The target was a type II toxin-antitoxin system toxin of the RelE/ParE family from the Chryseobacterium group, whose residues appear without a prefix: MFRVIWSHQAESDYLDTLQYWIRHNKSIKYSSKLMAEVEKKEKLIAENPNIGSPSEIDDVKYVLIDKNFSMYYRVNKEVIEILAFWDNRRDPENLNI

The starting binder was an antibody Fv, with heavy (H:) and light (L:) chains each numbered sequentially: VH: EVQLVESGGGLVQPGGSLRLSCAASGFTLKGAKMSWVRQAPGKGLEWVATINGNNGNTYYLDSVKGRFTISRDSSKNTLYLQMNSLRAEDTAVYYCAPIVSFSYKYWGQGTLVTVSS VL: DIQMTQSPSSLSASVGDRVTITCKASQNVYVFLAWYQQKPGKAPKTLIYLVSRLHTGVPSRFSGSGSGTDFTLTISSLQPEDFATYFCLQFNTYPYTFGQGTKVEIK

Predicted starting complex, target first:
């Protein structure tokens, strides 16, 4: 099974997203759902590294977390690196991996 | 191995200025969320400031807002804290710490700032 | 601002004892609660993040529990190396705030 690691950029955006929605909604409900989906997708990718959709960047794939967010990743030997936790509403040209 | 080395502390008079540095090795500051946390002698921990490495947004403890500036230089892999208009209550050991895995996973050894007449 | 209040301020216990430290938030911090250990003259060290998740390399005798405003750090069988001061931290909202600390002394 592949080991999953997160870039600092991806972790920072993920944490900011969780905190934002808790504050905005005054409820953990959505952020808890988001965390559960992220964990599910991490496991899925670790078990099936090639399952993601191709991105515009060579050797980078992505999976949807939900309608609002995606997780971009690269497979390197036996390690999966999460390169971005991405808000799907943002301009794709701003994706800086 | 991750190392964070704070420097730039010292003795300064009230109203003075200091610039703290935190040099990172084994850890890349680019994209990271970095904080300064301080601890007055014999006292508890107090968050001071955070910079978001992705968007550059900064956040400050109210008592230091307008006096302290957090910044970074990614080419030198170094975090900074510019401290102006220093007061006696700013006396503390200052630590730099990144947020990694939803915690302050790595800490430097700290640098002592003493503000005294 | 969210105030974090720890109890007790200090305690003394024997090797092998079960030690419980509590942290109470003045407002809901949801899951954004971490626990740190600090030994004299040293920087803090992460034990637990997201209320109950053990940081890599932390012994399994440490555990965290709680939700919302009431949180607990438990050491199931105190060891000599657990002599330290323990802090909780909320990072749900700025300013991030620490508890005042709990000093654990080994008898």
């Amino acid at each position: 099974m592949f080991r999953v690691i997160w870039s600092h950029q991806a972790e920072s955006d993920y944490l900011d997203t969780l905190q934002y929605w808790i504050r905005h909604n005054k409820s953990i409900k959505y952020s808890s759902k988001l965390m559960a989906e992220v964990e599910k997708k991490e496991k899925l990718i670790a078990e099936n590294p090639n399952i993601g959709s191709p991105s515009e960047i060579d050797d980078v794939k992505y999976v949807l977390i939900d309608k609002n967010f995606s997780m971009y990743y690269r497979v390197n030997k036996e390690v999966i690196e999460i390169l971005a936790f991405w808000d799907n509403r943002r301009d794709p040209e701003n994706l800086n991996i | 191995e991750v190392q964070l080395v704070e420097s730039g502390g010292g003795l300064v008079q009230p109203g003075g200025s200091l610039r703290l540095s935190c040099a990172a090795s084994g850890f890349t500051l680019k994209g990271a969320k970095m904080s300064w946390v301080r601890q007055a002698p014999g006292k508890g921990l107090e968050w001071v400031a955070t910079i978001n490495g992705n968007n550059g947004n900064t956040y400050y403890l109210d008592s230091v807002k307008g006096r302290f500036t957090i910044s970074r230089d990614s080419s030198k892999n170094t975090l900074y804290l510019q401290m102006n208009s220093l007061r006696a209550e700013d006396t503390a050991v200052y630590y730099c710490a990144p947020i990694v895995s939803f915690s302050y996973k790595y800490w430097g050894q700290g640098t002592l700032v003493t503000v005294s007449s | 601002d969210i105030q974090m209040t720890q109890s007790p301020s200090s305690l003394s216990a024997s090797v092998g004892d079960r030690v419980t430290i509590t942290c109470k938030a003045s407002q809901n911090v949801y899951v954004f609660l971490a626990w740190y250990q600090q030994k004299p003259g040293k920087a803090p060290k992460t034990l637990i993040y997201l209320v109950s998740r053990l940081h890599t390399g932390v012994p399994s005798r440490f555990s965290g529990s709680g939700s919302g405003t009431d949180f607990t750090l438990t050491i199931s069988s105190l060891q000599p190396e657990d002599f330290a001061t323990y802090f909780c931290l909320q990072f749900n909202t700025y300013p991030y705030t620490f508890g005042q600390g709990t000093k654990v002394e080994i008898k």

No binding was measured, and every structure and outcome described here was computed.

The first design, H:F102Y with L:R53T, left the Fv a much weaker predicted binder. Originally, H:F102 in CDR-H3 lay against Y14, L15 and L18, while L:R53 in CDR-L2 formed a salt bridge with E39. The variant could not be placed reliably, so an added hydroxyl in a hydrophobic patch and a lost charge were only possible causes.

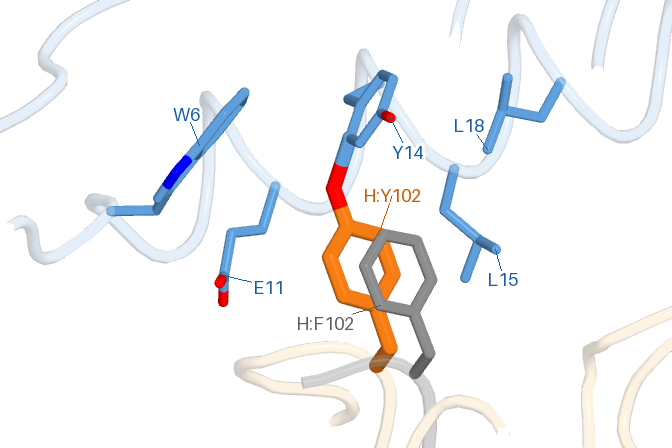
H:F102Y near W6, E11, Y14, L15 and L18, with the old side chain gray, the new one orange and target residues blue. Each close-up shows one of several predicted models, with close polar atoms joined by dashes; some don't hold up in repeat predictions, and the text doesn't count them.

H:S101T with L:Y96L amounted to a large downgrade in predicted binding. The backbone of H:S101 had hydrogen-bonded to E11, and L:Y96 in CDR-L3 had grazed Q19. Threonine's branching may have disturbed the loop, but no dependable pose emerged.

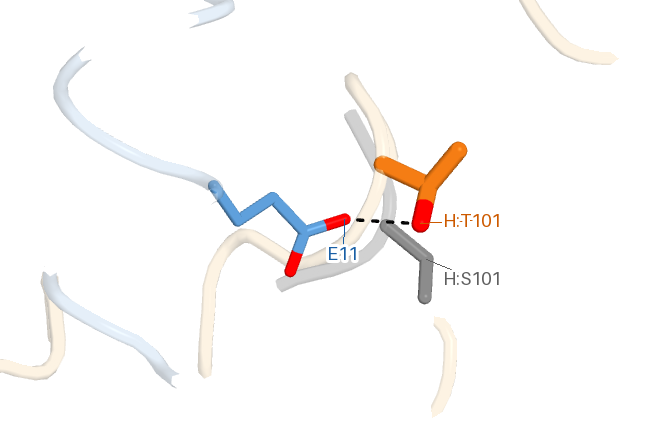
H:S101T beside target E11.

Together, H:A32L, H:N54S, H:I99L and H:F102R sharply weakened predicted binding. H:A32 had rested on H8, H:N54 had hydrogen-bonded to Q9 and D13, and H:I99 had brushed E11 and L15. Arginine seemed ill suited to the hydrophobic surroundings of H:102, although the uncertain structure singled out no mutation.

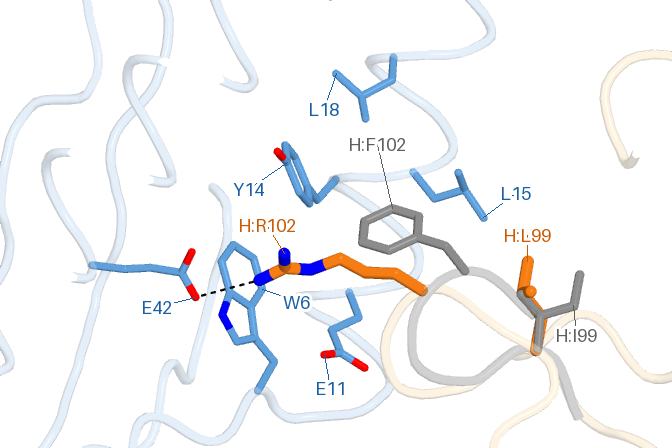
H:F102R and H:I99L with W6, E11, Y14, L15, L18 and E42.

H:G31S with L:R53N was flagged for a large predicted affinity loss. H:G31 in CDR-H1 had made a backbone hydrogen bond to S12, and asparagine could not reproduce the salt bridge from L:R53 to E39. Their effects could not be separated, and the pose was unresolved.

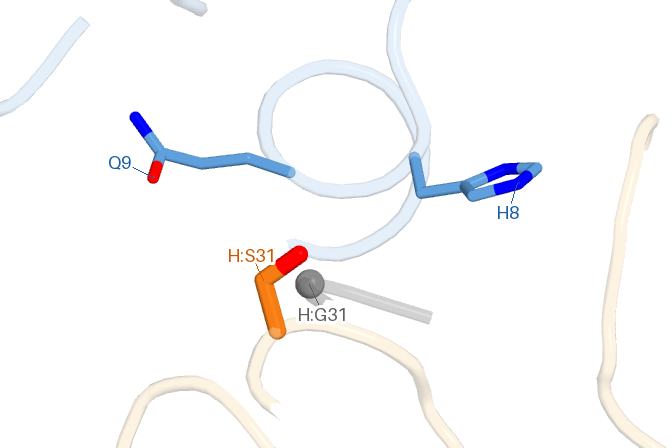
H:G31S near H8 and Q9.

H:A32H and H:K33H made the Fv a far poorer binder in the prediction, with no trustworthy pose. H:K33 had formed a salt bridge with D16 and a backbone hydrogen bond to S12. A shorter, mostly neutral histidine would replace that charge poorly, while its neighbor might crowd H8.

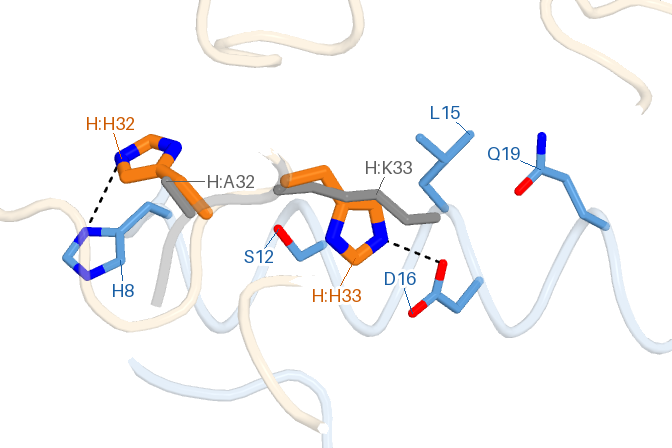
H:K33H and H:A32H with H8, S12, L15, D16 and Q19.

The set H:F27L, H:V100D, L:L50F and L:F91V ranked as a downgrade in modelled binding. H:F27 had contacted H8, and L:F91 had met L15 and Q19, whereas H:V100 and L:L50 only skimmed E11 and M35, respectively. Shrinking two aromatics and placing an acid near E11 were plausible costs, but the complex was too uncertain to tell.

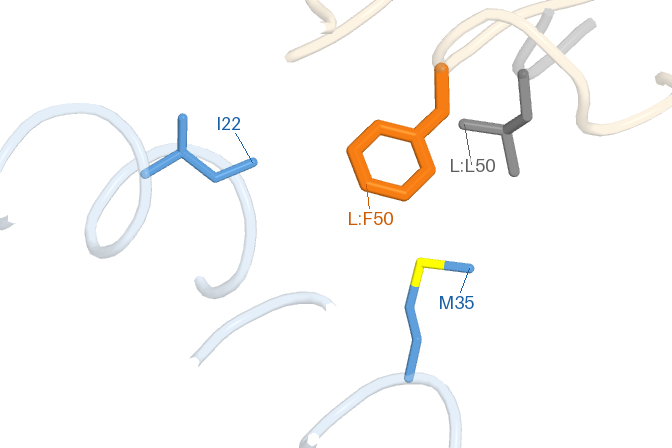
L:L50F near I22 and M35.

H:F102Y with L:N92D greatly reduced predicted binding. L:N92 in CDR-L3 had hydrogen-bonded through its backbone to R23, and no reliable new contacts could be assigned. Tyrosine had now appeared in two poor designs, which cast suspicion on it without isolating it.

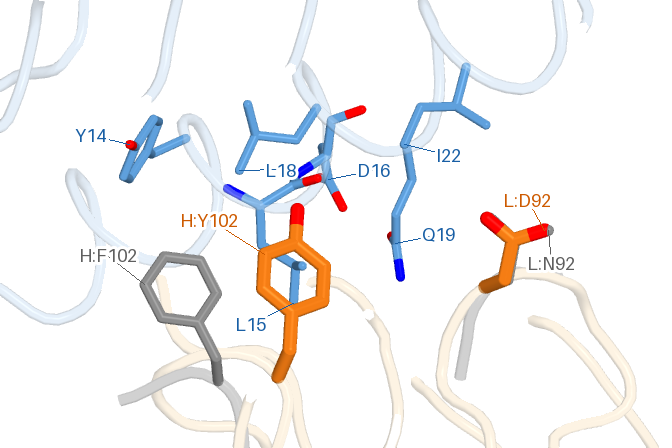
H:F102Y and L:N92D laid onto the earlier pose, with Y14, L15, D16, L18, Q19 and I22.

H:N54K alone registered a large loss of predicted affinity. The CDR-H2 asparagine had packed against Q9 and hydrogen-bonded to its backbone and to D13. Lysine might have been expected to suit that nearby acid, yet it gave no credible pose, leaving the loss unexplained.

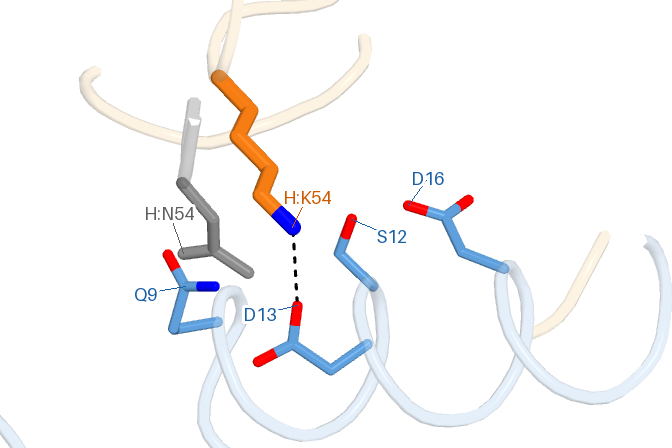
H:N54K with Q9, S12, D13 and D16.

H:K30G, H:A32G, H:N54E and H:K105T left predicted binding about equal to that of the incumbent, still the starting Fv. Both glycines loosened contacts with H8, H:E54 sat near the like charge of D13, and H:105 remained out of contact. The bond from H:G31 to S12 disappeared, but new contacts from H:K33, H:M34 and H:I99 to H8 perhaps compensated. The mutations were not retained.

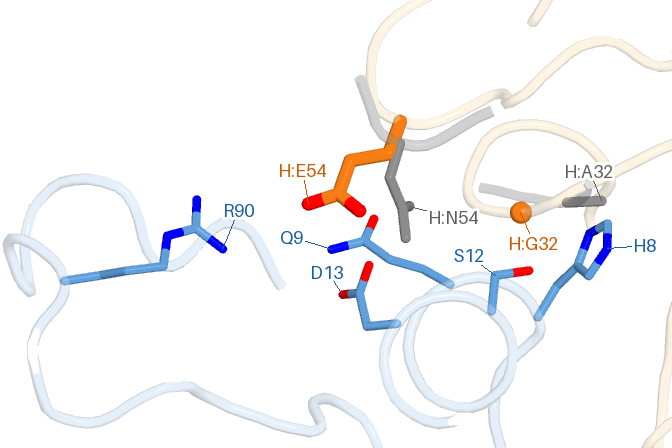
H:N54E and H:A32G with H8, Q9, S12, D13 and R90.

H:G31R with L:F32I represented a step down in computed binding. L:F32 in CDR-L1 had covered L15, L18, Q19 and I22 on a target helix. Isoleucine may have covered less, or arginine may have been too bulky near S12, but the pose was too doubtful to decide.

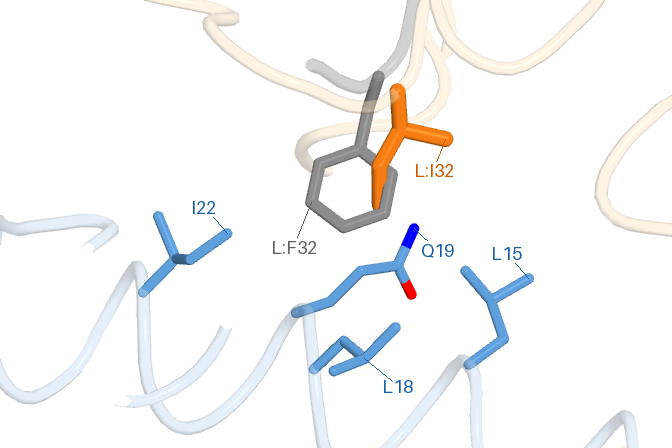
L:F32I laid onto the earlier pose, with L15, L18, Q19 and I22.

H:Y104E greatly improved predicted binding and became the incumbent. The CDR-H3 tyrosine had made no lasting contact, whereas glutamate lay against H8. H:F102 gained W6 and E11, and H:S103 hydrogen-bonded to the backbone of W6. Meanwhile, H:F102 lost L18, L:F32 lost L15, and the H:S101 backbone released E11. The benefit probably came from the loop settling against the target strand carrying W6.

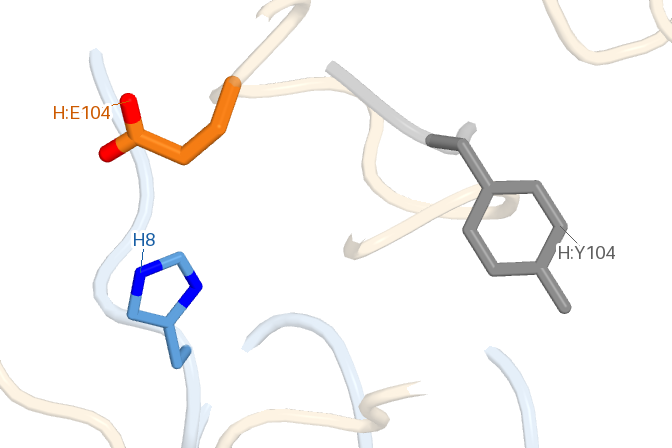
H:Y104E beside H8, with the old binder laid onto the new pose.

On that background, H:F102M with H:S103N registered a predicted affinity gain and was carried forward. Methionine kept W6, E11 and Y14 but released L15. Asparagine kept the hydrogen bond to the W6 backbone and added packing on I5, while giving up serine's bonds to E11. Elsewhere, H:N54 took over from H:G31 in bonding to S12, and H:K33 and H:N52 lost D16. A closer fit along the strand may have outweighed these losses, though neither mutation was tested alone.

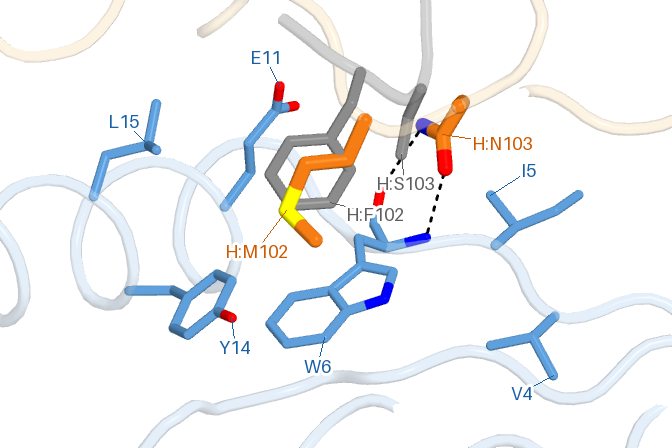
H:F102M and H:S103N with V4, I5, W6, E11, Y14 and L15.

H:M102W left a much weaker predicted binder. Tryptophan touched the same W6, E11 and Y14, but H:N103 lost I5 and H:T28 lost its backbone bond to H8. H:N54 moved from S12 to Q9 and D13, and H:K33 regained D16. The large, rigid ring may have displaced the heavy chain from a better position.

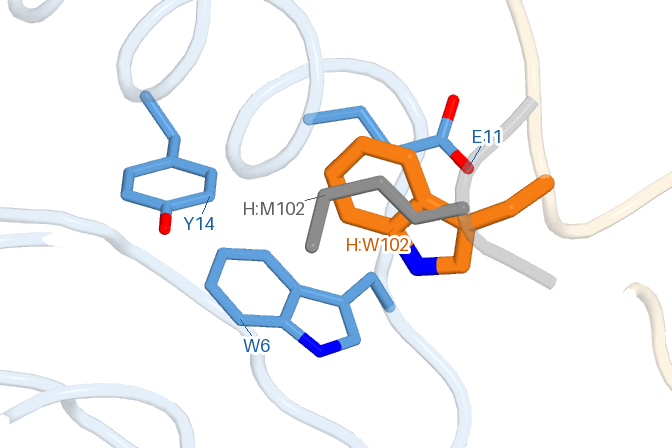
H:M102W with W6, E11 and Y14.

H:M102A with L:Y30F was a severe downgrade in expected binding. Alanine kept the backbone bond to E11 but lost all of methionine's packing, while L:F30 met I22 and I28 as tyrosine had. L:V31 lost I28, and L:Y49 gained a hydrogen bond to E11. The vacated space beside W6 and Y14 was the likelier cause, though it was not isolated.

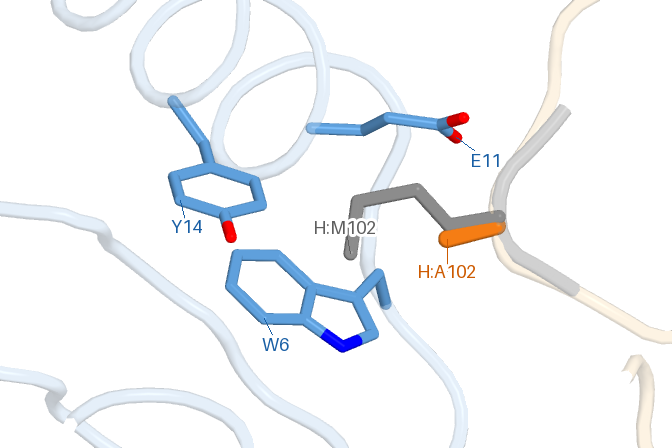
H:M102A with W6, E11 and Y14.

H:A32S with L:Y30Q had little effect on predicted binding, and the incumbent stood. Serine still touched H8, glutamine still lay on I22 and I28, and L:R53 gained contact with E39. An aromatic ring at L:30 thus appeared dispensable in this pairing.

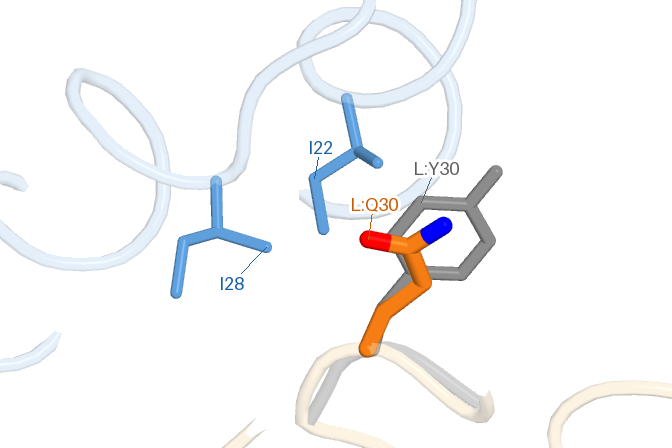
L:Y30Q with I22 and I28.

L:L50I was flagged for a predicted loss of affinity. In the incumbent, this CDR-L2 leucine packed against L18, whereas isoleucine met M35 instead. With size and hydrophobicity nearly unchanged, the position of the branch probably mattered.

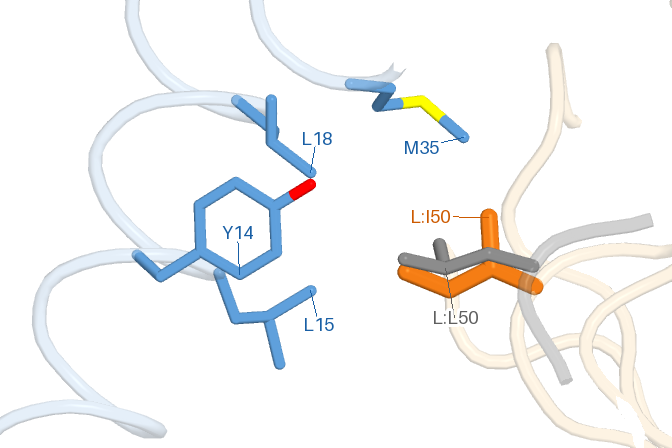
L:L50I with Y14, L15, L18 and M35.

H:N52D, H:I99L, H:K105S and L:N92D produced a stronger predicted binder, which became the incumbent. The three heavy-chain positions had no persistent target contact before or after. L:N92 had by then only grazed Q19, but aspartate formed a salt bridge and a backbone hydrogen bond with R23. H:E104 also paired with R3, and H:S101 hydrogen-bonded to E11. Charge complementarity was a plausible explanation, although no single mutation could be credited, and L:N92D had earlier fared poorly alongside H:F102Y.

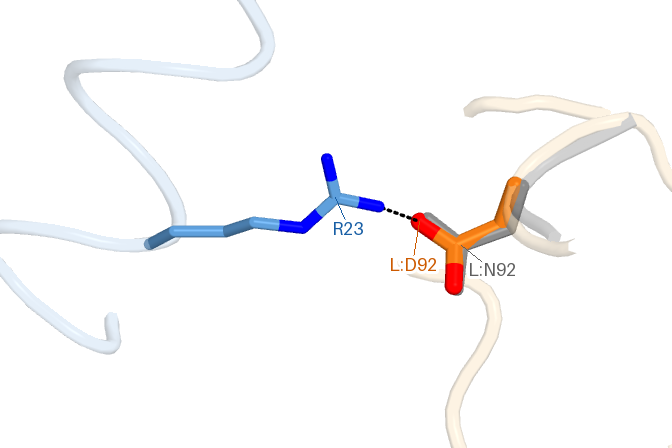
L:N92D beside R23.

H:N103I weakened modelled binding. Isoleucine preserved the packing on I5 and W6 but could not replace the hydrogen bond to the W6 backbone. The salt bridge from H:E104 to R3 also vanished, while L:L50 gained M35. The polar side chain had apparently helped hold the loop against the strand.

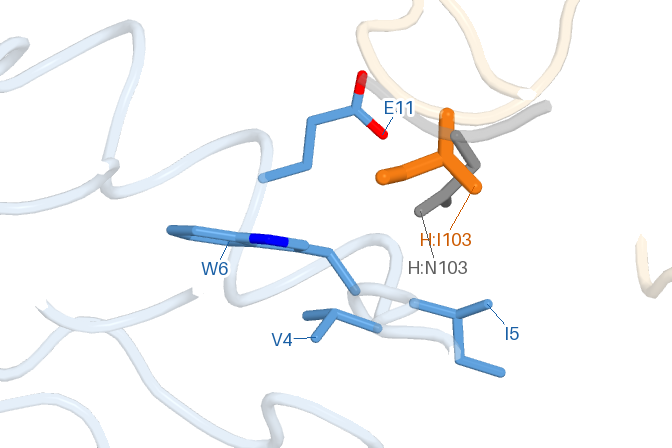
H:N103I with V4, I5, W6 and E11.

The best design carried H:N52D, H:I99L, H:F102M, H:S103N, H:Y104E, H:K105S and L:N92D, and was predicted, with a confident interface, to bind far better than the starting Fv: VH: EVQLVESGGGLVQPGGSLRLSCAASGFTLKGAKMSWVRQAPGKGLEWVATIDGNNGNTYYLDSVKGRFTISRDSSKNTLYLQMNSLRAEDTAVYYCAPLVSMNESYWGQGTLVTVSS VL: DIQMTQSPSSLSASVGDRVTITCKASQNVYVFLAWYQQKPGKAPKTLIYLVSRLHTGVPSRFSGSGSGTDFTLTISSLQPEDFATYFCLQFDTYPYTFGQGTKVEIK

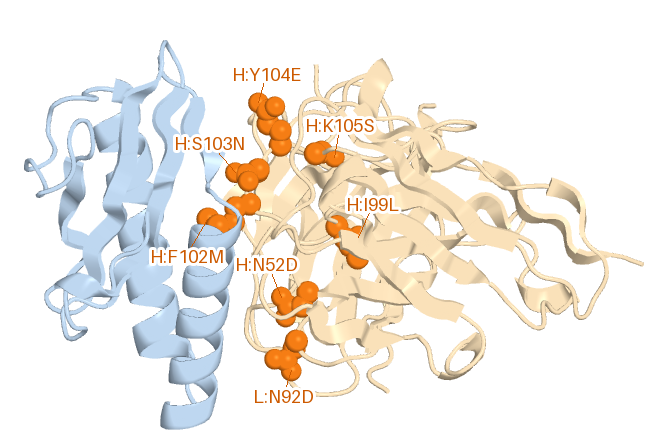
The final complex, with the target pale blue, the binder pale orange and side chains differing from the start as orange spheres.

The predictions favored a CDR-H3 fitted against both the target's strand and the adjoining helix. This meant a medium-sized, flexible hydrophobic residue at H:102 against W6, E11 and Y14, a hydrogen-bonding side chain at H:103 for the W6 backbone, and glutamate at H:104 near R3. H:S101 bonded to E11, while H:F27, H:T28 and a small residue at H:32 met H8.

On the light chain, the favored design placed aromatic L:F32 over L15, L18, Q19 and I22, and leucine at L:50 against L18. L:Y30 and L:V31 covered the patch around I28, and salt bridges joined L:D92 to R23 and L:R53 to E42. The clearest substitutions to avoid were tryptophan at H:102, isoleucine at H:103 or L:50, and lysine at H:54. The predictions also disfavored alanine, tyrosine or arginine at H:102 and removal of the charge at L:53, though these were seen only alongside other mutations.